# Mutating a minibinder against a DUF2299 protein

The target was a DUF2299 domain-containing protein from Methanobacteriales.

Target sequence: MSQEMIKKWLDEEGFLRMEVPDENARFHYVVNYPEDHVIDIIQPAGKDDMILIACATSVSPEHQAGIRALSMEKRTEFIWKVRFTLNRFGVDFQLDHPENVLNSYLVTDEIFFDGLSKDRLISSIKNVFRAKLQVMWMIQERFGEERPEHDSMYV

Starting binder: MTKREKIAEAAAEYAEEILEEYGEEYLKQMALNRAMIAKYLGYDPSEIVAYFEAAIEKKEEKQ

In silico complex, binder last:
Amino acid sequence: MSQEMIKKWLDEEGFLRMEVPDENARFHYVVNYPEDHVIDIIQPAGKDDMILIACATSVSPEHQAGIRALSMEKRTEFIWKVRFTLNRFGVDFQLDHPENVLNSYLVTDEIFFDGLSKDRLISSIKNVFRAKLQVMWMIQERFGEERPEHDSMYV
Amino acid sequence: MTKREKIAEAAAEYAEEILEEYGEEYLKQMALNRAMIAKYLGYDPSEIVAYFEAAIEKKEEKQ
Repeated sequence: MSQEMIKKWLDEEGFLRMEVPDENARFHYVVNYPEDHVIDIIQPAGKDDMILIACATSVSPEHQAGIRALSMEKRTEFIWKVRFTLNRFGVDFQLDHPENVLNSYLVTDEIFFDGLSKDRLISSIKNVFRAKLQVMWMIQERFGEERPEHDSMYV
Repeated sequence: MTKREKIAEAAAEYAEEILEEYGEEYLKQMALNRAMIAKYLGYDPSEIVAYFEAAIEKKEEKQ
């Protein structure tokens, strides 16, 4: 019931691209928003009452070099700015930052089925993207623009 | 052929279809998402990501 409604709503907005095999999920959709930006929508196998909306971003080698040029103190300060920024979006996140050089980051949101609606689903997708975009803009502002925010893997 | 091997073959064919229709960068982004989501949820994504990476490498060798 929830899976069919979610598929329907994603399809109505033209976001849905495919259902993918995932042995750790009850279902796993790949969507695009905006344009070609890839977002995953998953009901984890161990959860019977919620879905996860998630996107990951890889920081470009050029931007990683810029972060690495900072002192350890300044790298740590930047990582905390990223944490505070993402927390304000009300999303969950995981940062991959060996030696406090930000390599990649995941932004997620959870929707429990008792709060599920088309509006909630679409708003979550957009908010996850905007949170990802905010971090990308922070990196670009600090270290210079390398690529449009619509590029696939790198910020 | 085992059930596990059948699923692996299906995943590899799936990755090649994605690569052909959406391109290399799209598949790389899918692989990144899968890897980081698996880490976030606490399971090992290496099997499915390896199939995505293998499909990318196979196409690059043909070019």

All structures and effects described here were computed by a structure prediction model, not measured, and real binding may differ.

## 1. Tyr26Glu + Lys39Asp

In helix 2 of the starting binder, the first parent sequence, Tyr26 lay against target Val30, Val38 and Asn32, hydrogen-bonding to the last. Lys39 grazed target Gln94 and Asp96. In silico, these mutations lowered affinity sharply, and the parent stayed.

Glu26 formed a salt bridge with target Arg17, and Asp39 hydrogen-bonded to Gln94, but binder Tyr22 lost its packing. Exposed polar contacts probably could not replace an aromatic ring covering two valines.

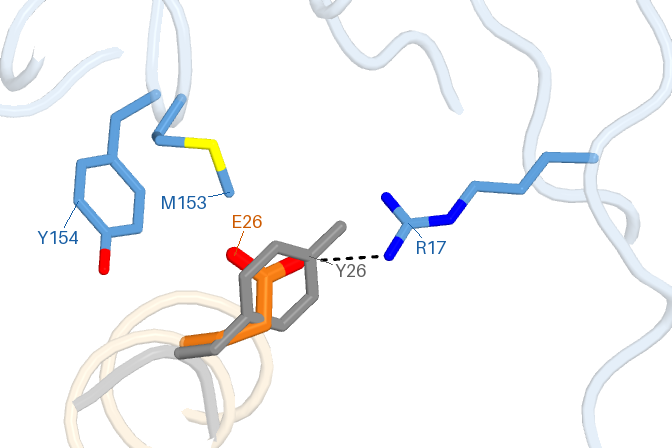
Tyr26Glu near target Arg17, Met153 and Tyr154, with the old binder laid onto the new pose (old side chain gray, new orange, target blue). Here and below, any dashes link polar atoms that lie close in one sampled model; only those that persist from model to model count as bonds in the text.

## 2. Tyr14Leu

Binder Tyr14, in helix 1, rested on target Met18, Val20 and Pro21. The model predicted improved binding for leucine, and this variant became the parent sequence.

Leu14 kept Val20 and Pro21, while binder Glu47 moved away from the like-charged target Glu23. A smaller hydrophobic side chain may have let the helix settle more comfortably.

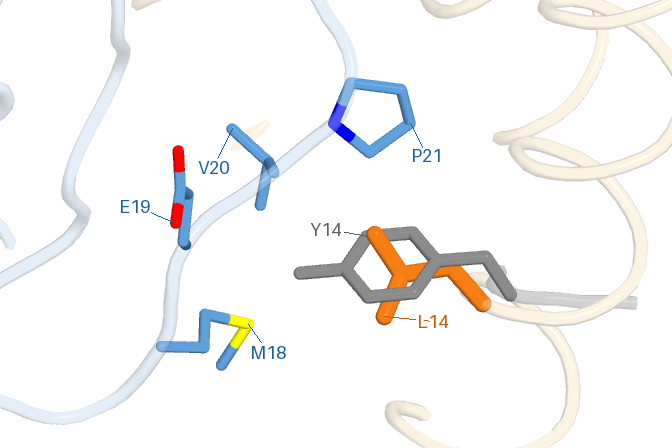
Tyr14Leu beside target Met18, Glu19, Val20 and Pro21.

## 3. Arg34Ile + Tyr40Leu + Leu41Ile + Ile48Arg

Binder Arg34 touched target His28, hydrogen-bonded to the Pro21 backbone and paired with Asp22. Tyr40 covered target Leu52, Gln94, Leu106 and Thr108, hydrogen-bonding to the threonine. Leu41 touched target Leu52, and Ile48 touched Pro21. The probable result was a large impairment, so the parent was kept.

Arg48 took over the salt bridge, but Ile34 and Ile41 made only glancing contacts, and Leu40 reached just Gln94 and Leu106. Thinner packing and lost hydrogen bonds plausibly shared the blame.

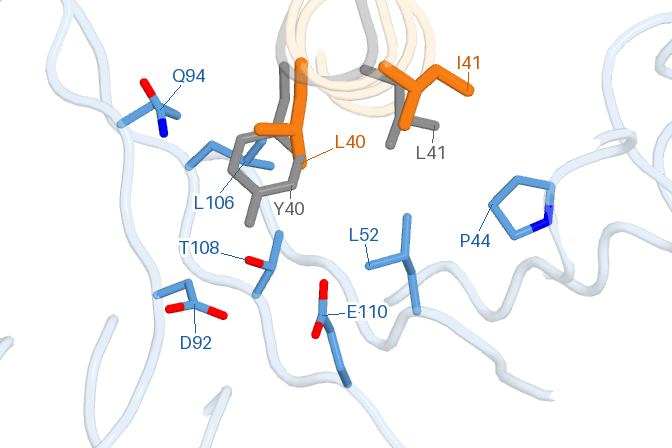
Tyr40Leu and Leu41Ile near target Pro44, Leu52, Gln94, Leu106 and Thr108.

## 4. Ile18Tyr + Met36Gln + Ile37Gln + Tyr43Phe

Binder Ile18 touched target Met18, and loop residue Tyr43 touched Asn24. In helix 2, Met36 lay on target Ala56, Ser104, Tyr105 and Leu106, and Ile37 on Asp40, Ile42 and Ala54. In silico, affinity fell steeply, and the variant was dropped.

The model could not place this binder reliably, leaving no new contacts to interpret. Putting polar glutamines against largely hydrophobic strands was a likely cause, though neither was tested alone.

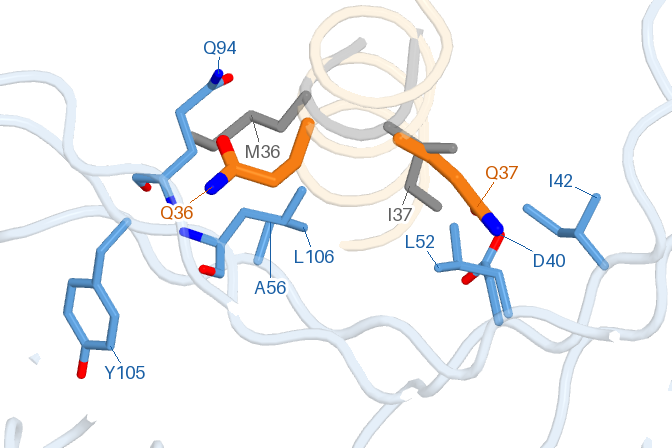
Met36Gln and Ile37Gln laid onto the earlier design's pose, near target Asp40, Ile42, Ala56, Tyr105 and Leu106.

## 5. Glu25Ile

Binder Glu25, in helix 2, had no consistent partner on the target. The model returned essentially unaltered binding, and the parent stayed.

Ile25 only brushed target Asp151 and Met153, probably burying too little surface to matter.

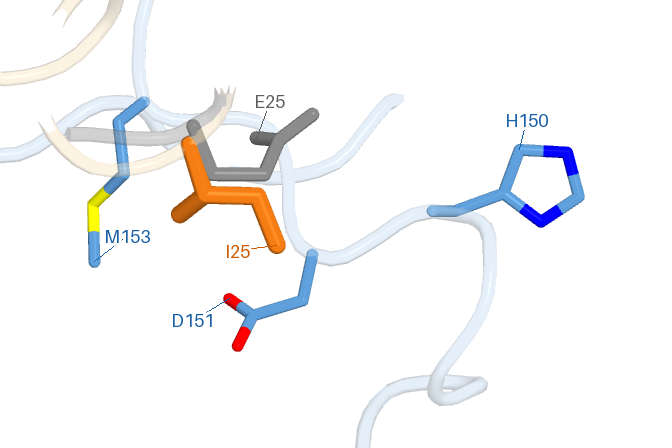
Glu25Ile near target His150, Asp151 and Met153.

## 6. Met30Val + Arg34His

In helix 2, binder Met30 leaned on target Met18, while Arg34 engaged Pro21, Asp22 and His28. The pair gave a probable improvement and was carried forward.

Binder Val30 now met the target's own Val30. His34 gave up the Asp22 salt bridge but kept the Pro21 backbone hydrogen bond and the packing on Asp22 and His28. The charge therefore seemed dispensable, and compact side chains may have fitted better, although the two mutations could not be credited separately.

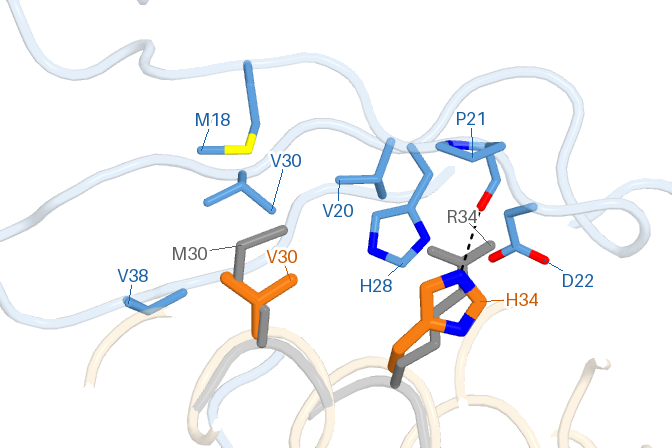
Met30Val and Arg34His among target Met18, Pro21, Asp22, His28 and Val30.

## 7. Leu41Ile + Ser46Asn

Binder Leu41 now rested on target Pro44, and loop residue Ser46 grazed Glu23. In silico, this variant had much lower affinity, and it was discarded.

Ile41 touched both Pro44 and Leu52, but Asn46 found no lasting partner, and binder His34 lost its backbone hydrogen bond. These modest changes did not explain so large a drop. Isoleucine's branching near the backbone, or a reshaped loop, may have contributed.

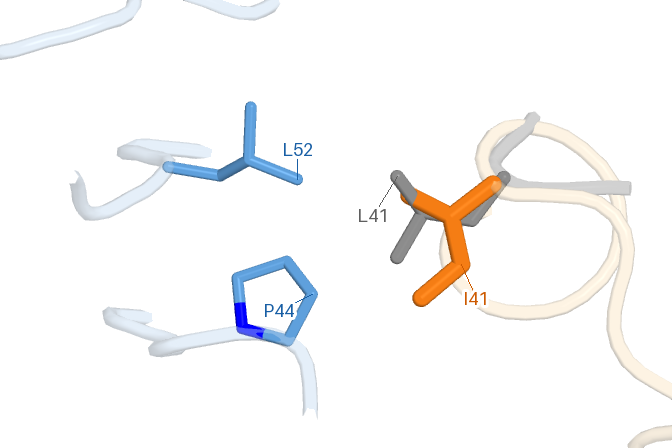
Leu41Ile beside target Pro44 and Leu52.

## 8. Arg4Lys + Ala10Glu + Ala11Gly + Tyr43Phe

In helix 1, binder Arg4 and Ala10 made no steady contact, and Ala11 skimmed target Pro21. Tyr43 lay on target Asn24. Modelled binding improved, and all four mutations entered the parent sequence.

Lys4 packed on target Glu23, and Phe43 kept Asn24, while Glu10 and Gly11 had no stable partners. Binder Lys3 gained a hydrogen bond to the target's Ala25 backbone, and Ile7 settled on Pro21 and Glu23, though Leu14 left Val20. A closer fit between helix 1 and this target loop probably underlay the gain.

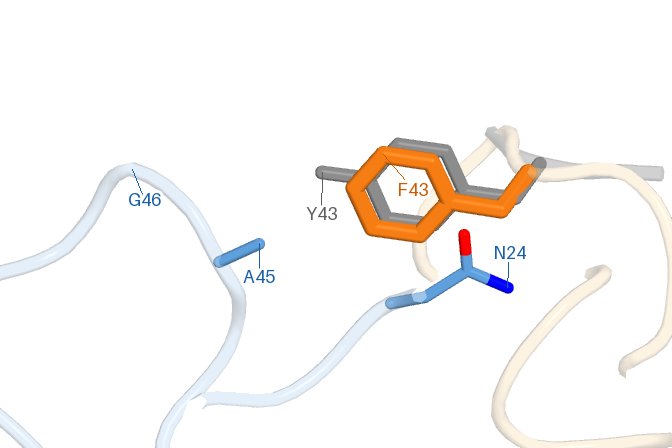
Tyr43Phe near target Asn24, Ala45 and Gly46.

## 9. Ile18Val + Val49Ile

Binder Ile18, in helix 1, packed against target Met18, whereas Val49 in helix 3 had no regular contact. The outcome was a probable impairment, and the parent stayed.

Val18 still reached Met18, and Ile49 gained nothing. Binder Tyr26 lost target Val30, and His34 lost its backbone hydrogen bond. Either mutation might have shifted the helices slightly.

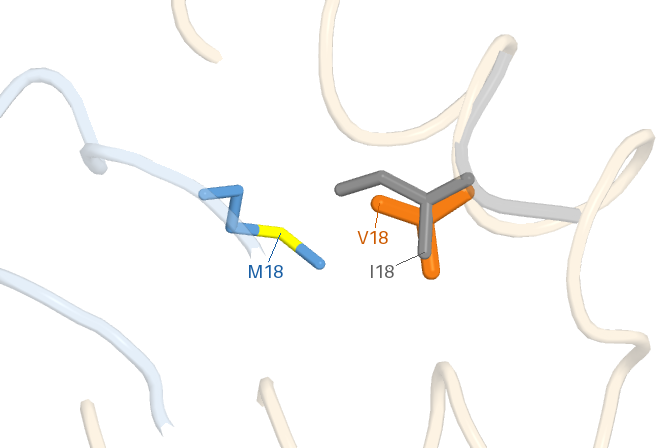
Ile18Val beside target Met18.

## 10. Lys3Arg + Glu47Ser

Binder Lys3 touched target Glu23 and hydrogen-bonded to the backbones of Ala25 and Arg26. Glu47, in helix 3, bonded to Glu23 through its backbone despite their like charges. In silico, affinity hardly changed, so neither mutation was kept.

Arg3 held Glu23 and Arg26 and added Asp22, while Ser47 replaced the repulsion with a side-chain hydrogen bond. However, binder His34 and Ile48 both left target Pro21 for Val20. Gains and losses may have cancelled.

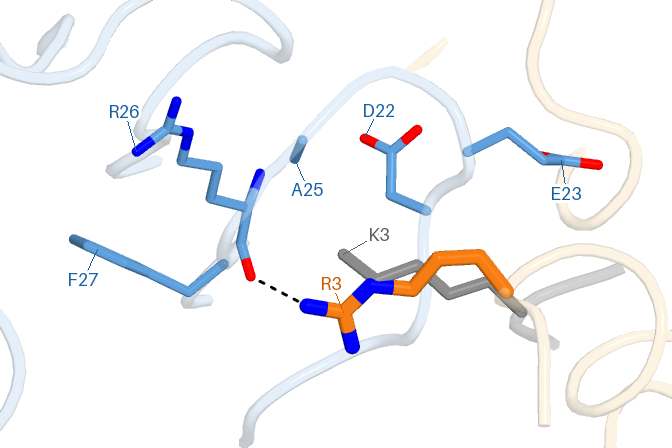
Lys3Arg near target Asp22, Glu23, Ala25 and Arg26.

## 11. Leu32Glu + Leu41His + Ser46Leu + Glu47Met

Binder Leu32 lay across target Ala56, Thr57 and Ser58, and Leu41 across Pro44 and Leu52. Ser46 and the Glu47 backbone hydrogen-bonded to target Glu23. The model predicted severely impaired binding, and the parent stayed.

Glu32 kept only a hydrogen bond to Ser58, and His41 touched only Leu52. Leu46 moved to Asp22, while Met47 retained the backbone bond. Binder Asn33 lost its packing on target Asp40 and its bond to the Ala56 backbone. Weakened anchoring of helix 2 probably outweighed a new salt bridge from binder Lys39 to target Asp96.

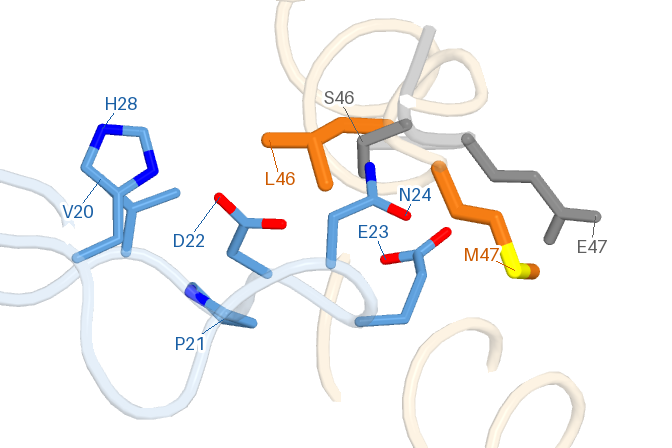
Ser46Leu and Glu47Met near target Pro21, Asp22, Glu23 and Asn24.

## 12. Leu14Trp + Tyr22Trp + Tyr26Val + Asp44Tyr

Binder Leu14 touched target Pro21, Tyr22 covered Arg17 and Met18, and Tyr26 spanned Val30, Asn32 and Val38. The backbone of binder Asp44 bonded to target Asn24. These mutations gave a probable impairment and were not retained.

Trp14 spread over Met18, Glu19 and Pro21, while Trp22 and Tyr44 preserved the old contacts. Val26, however, scarcely reached Val38 and could not hydrogen-bond to Asn32. As in variant 1, losing Tyr26 was a plausible cause.

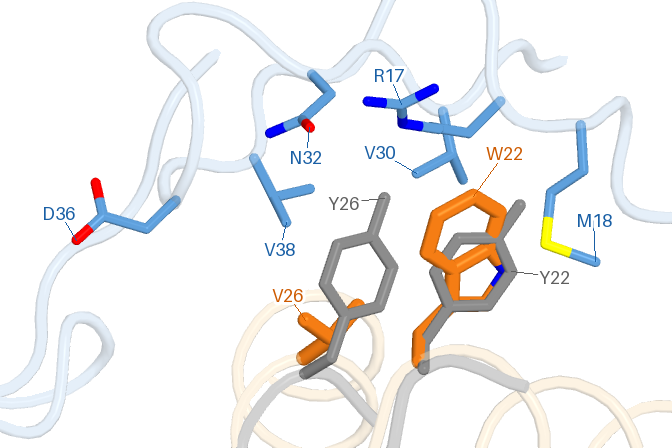
Tyr26Val and Tyr22Trp near target Arg17, Met18, Val30, Asn32 and Val38.

## 13. Glu47Asn + Ile48Tyr

In helix 3, binder Glu47 made its backbone bond to target Glu23, and Ile48 sat on Pro21. In silico, affinity dropped heavily, and the parent stayed.

Asn47 had no steady contact, and Tyr48 moved to Asp22 and the Glu23 backbone. Helix 1 shifted too, with binder Lys3 losing target Ala25 and Leu14 losing Pro21. The bulky ring may have disturbed the fit around this loop.

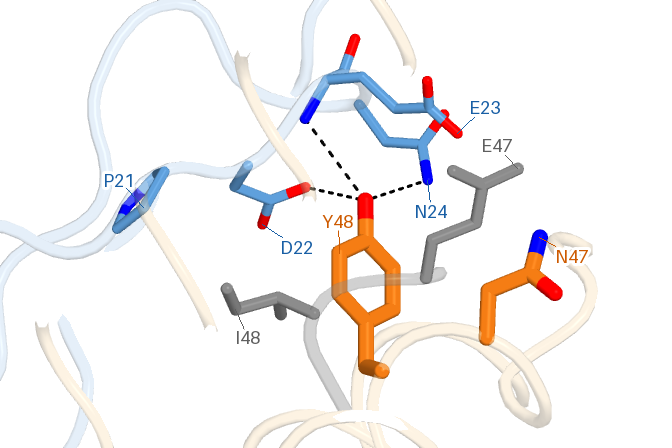
Glu47Asn and Ile48Tyr near target Pro21 to Asn24, with the old binder laid onto the new pose.

## 14. Ile18Val

This variant shortened binder Ile18, the partner of target Met18, with no accompanying mutation. Modelled binding was impaired, so isoleucine stayed.

Val18 still touched Met18, and binder Tyr26 again lost target Val30. This mutation alone could thus account for variant 9, perhaps because removing a methyl group loosened the packing around Met18.

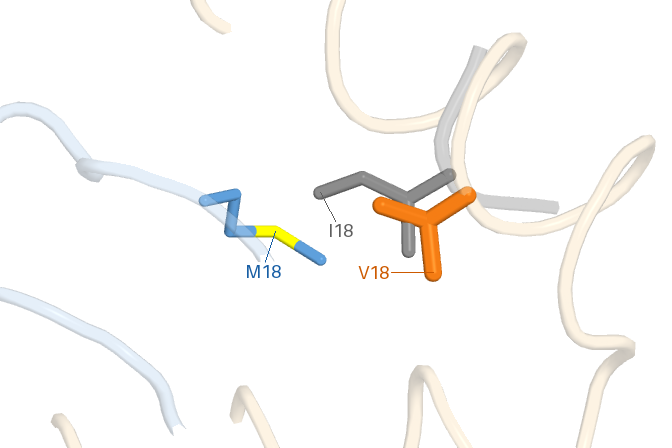
Ile18Val on its own, beside target Met18.

## 15. Ile7Thr + Glu17Lys + Leu32Phe + Ser46Thr

Binder Ile7 packed on target Pro21 and Glu23, while Glu17 had no stable partner. Leu32 covered target Ala56 to Ser58, and Ser46 bonded to Glu23. A large impairment was probable, and the variant was set aside.

Thr7 and Phe32 kept their partners, with Thr7 adding Asp22, and Lys17 remained free. Thr46 lost the hydrogen bond, and binder Lys3, Tyr26 and Asn33 also shed contacts. The damage may have come from several small displacements.

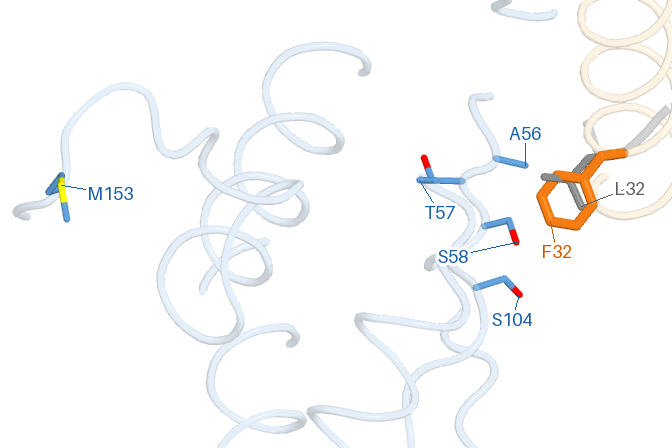
Leu32Phe near target Ala56, Thr57 and Ser58.

## 16. Glu20Leu

Binder Glu20, in helix 1, made no persistent contact with the target. In silico, leucine left affinity about the same, and the parent stayed.

Leu20 found no partner either. Binder Tyr26 lost target Val30 here too, suggesting that this loss alone did not explain the earlier declines.

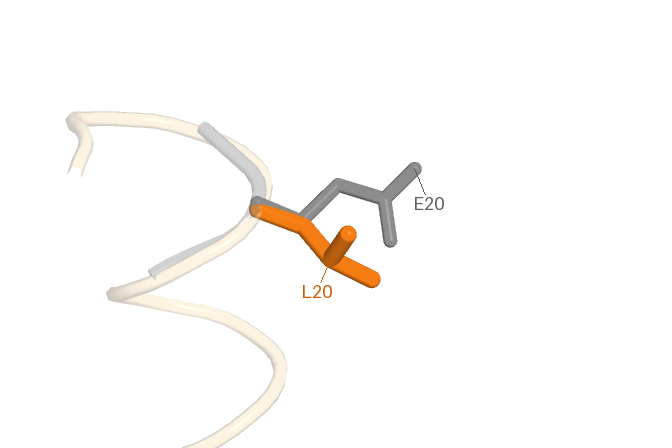
Glu20Leu, with no target residue close enough to draw.

## What the predictions favored

Variant 8 was the best overall, with a confidently modelled interface and far better predicted binding than the start. It carried Arg4Lys + Ala10Glu + Ala11Gly + Tyr14Leu + Met30Val + Arg34His + Tyr43Phe.

Final binder: MTKKEKIAEEGAELAEEILEEYGEEYLKQVALNHAMIAKYLGFDPSEIVAYFEAAIEKKEEKQ

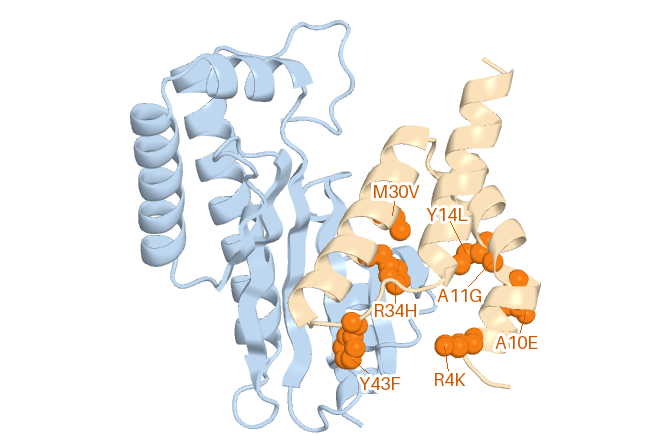
The final complex, with the target pale blue, the binder pale orange and the mutated side chains as orange spheres.

The predictions favored a largely hydrophobic helix 2 laid across the target's strands, with binder Val30, Leu32, Met36, Ile37 and Leu41 supplying packing. Tyr26 and Tyr40 combined broad rings with hydrogen bonds to target Asn32 and Thr108. Binder Asn33, never mutated, bonded to target Asp40 and the backbones of Val38 and Ala56.

Around target residues 18 to 26, the model preferred leucine over tyrosine at binder position 14 and isoleucine over valine at 18, the only preferences isolated by single mutations. The best design also placed nonpolar Ile7 and Ile48 on target Pro21, and used Lys3, His34 and Ser46 to hydrogen-bond to that loop.

The predictions argued against polar residues on the hydrophobic face of helix 2, smaller residues in place of its tyrosines, bulky residues at 48, and replacing Leu41 or Ser46, though all these warnings came from combined mutations. New salt bridges did not rescue variants that lost packing, and hydrophobic residues at positions 20 and 25 brought no predicted gain.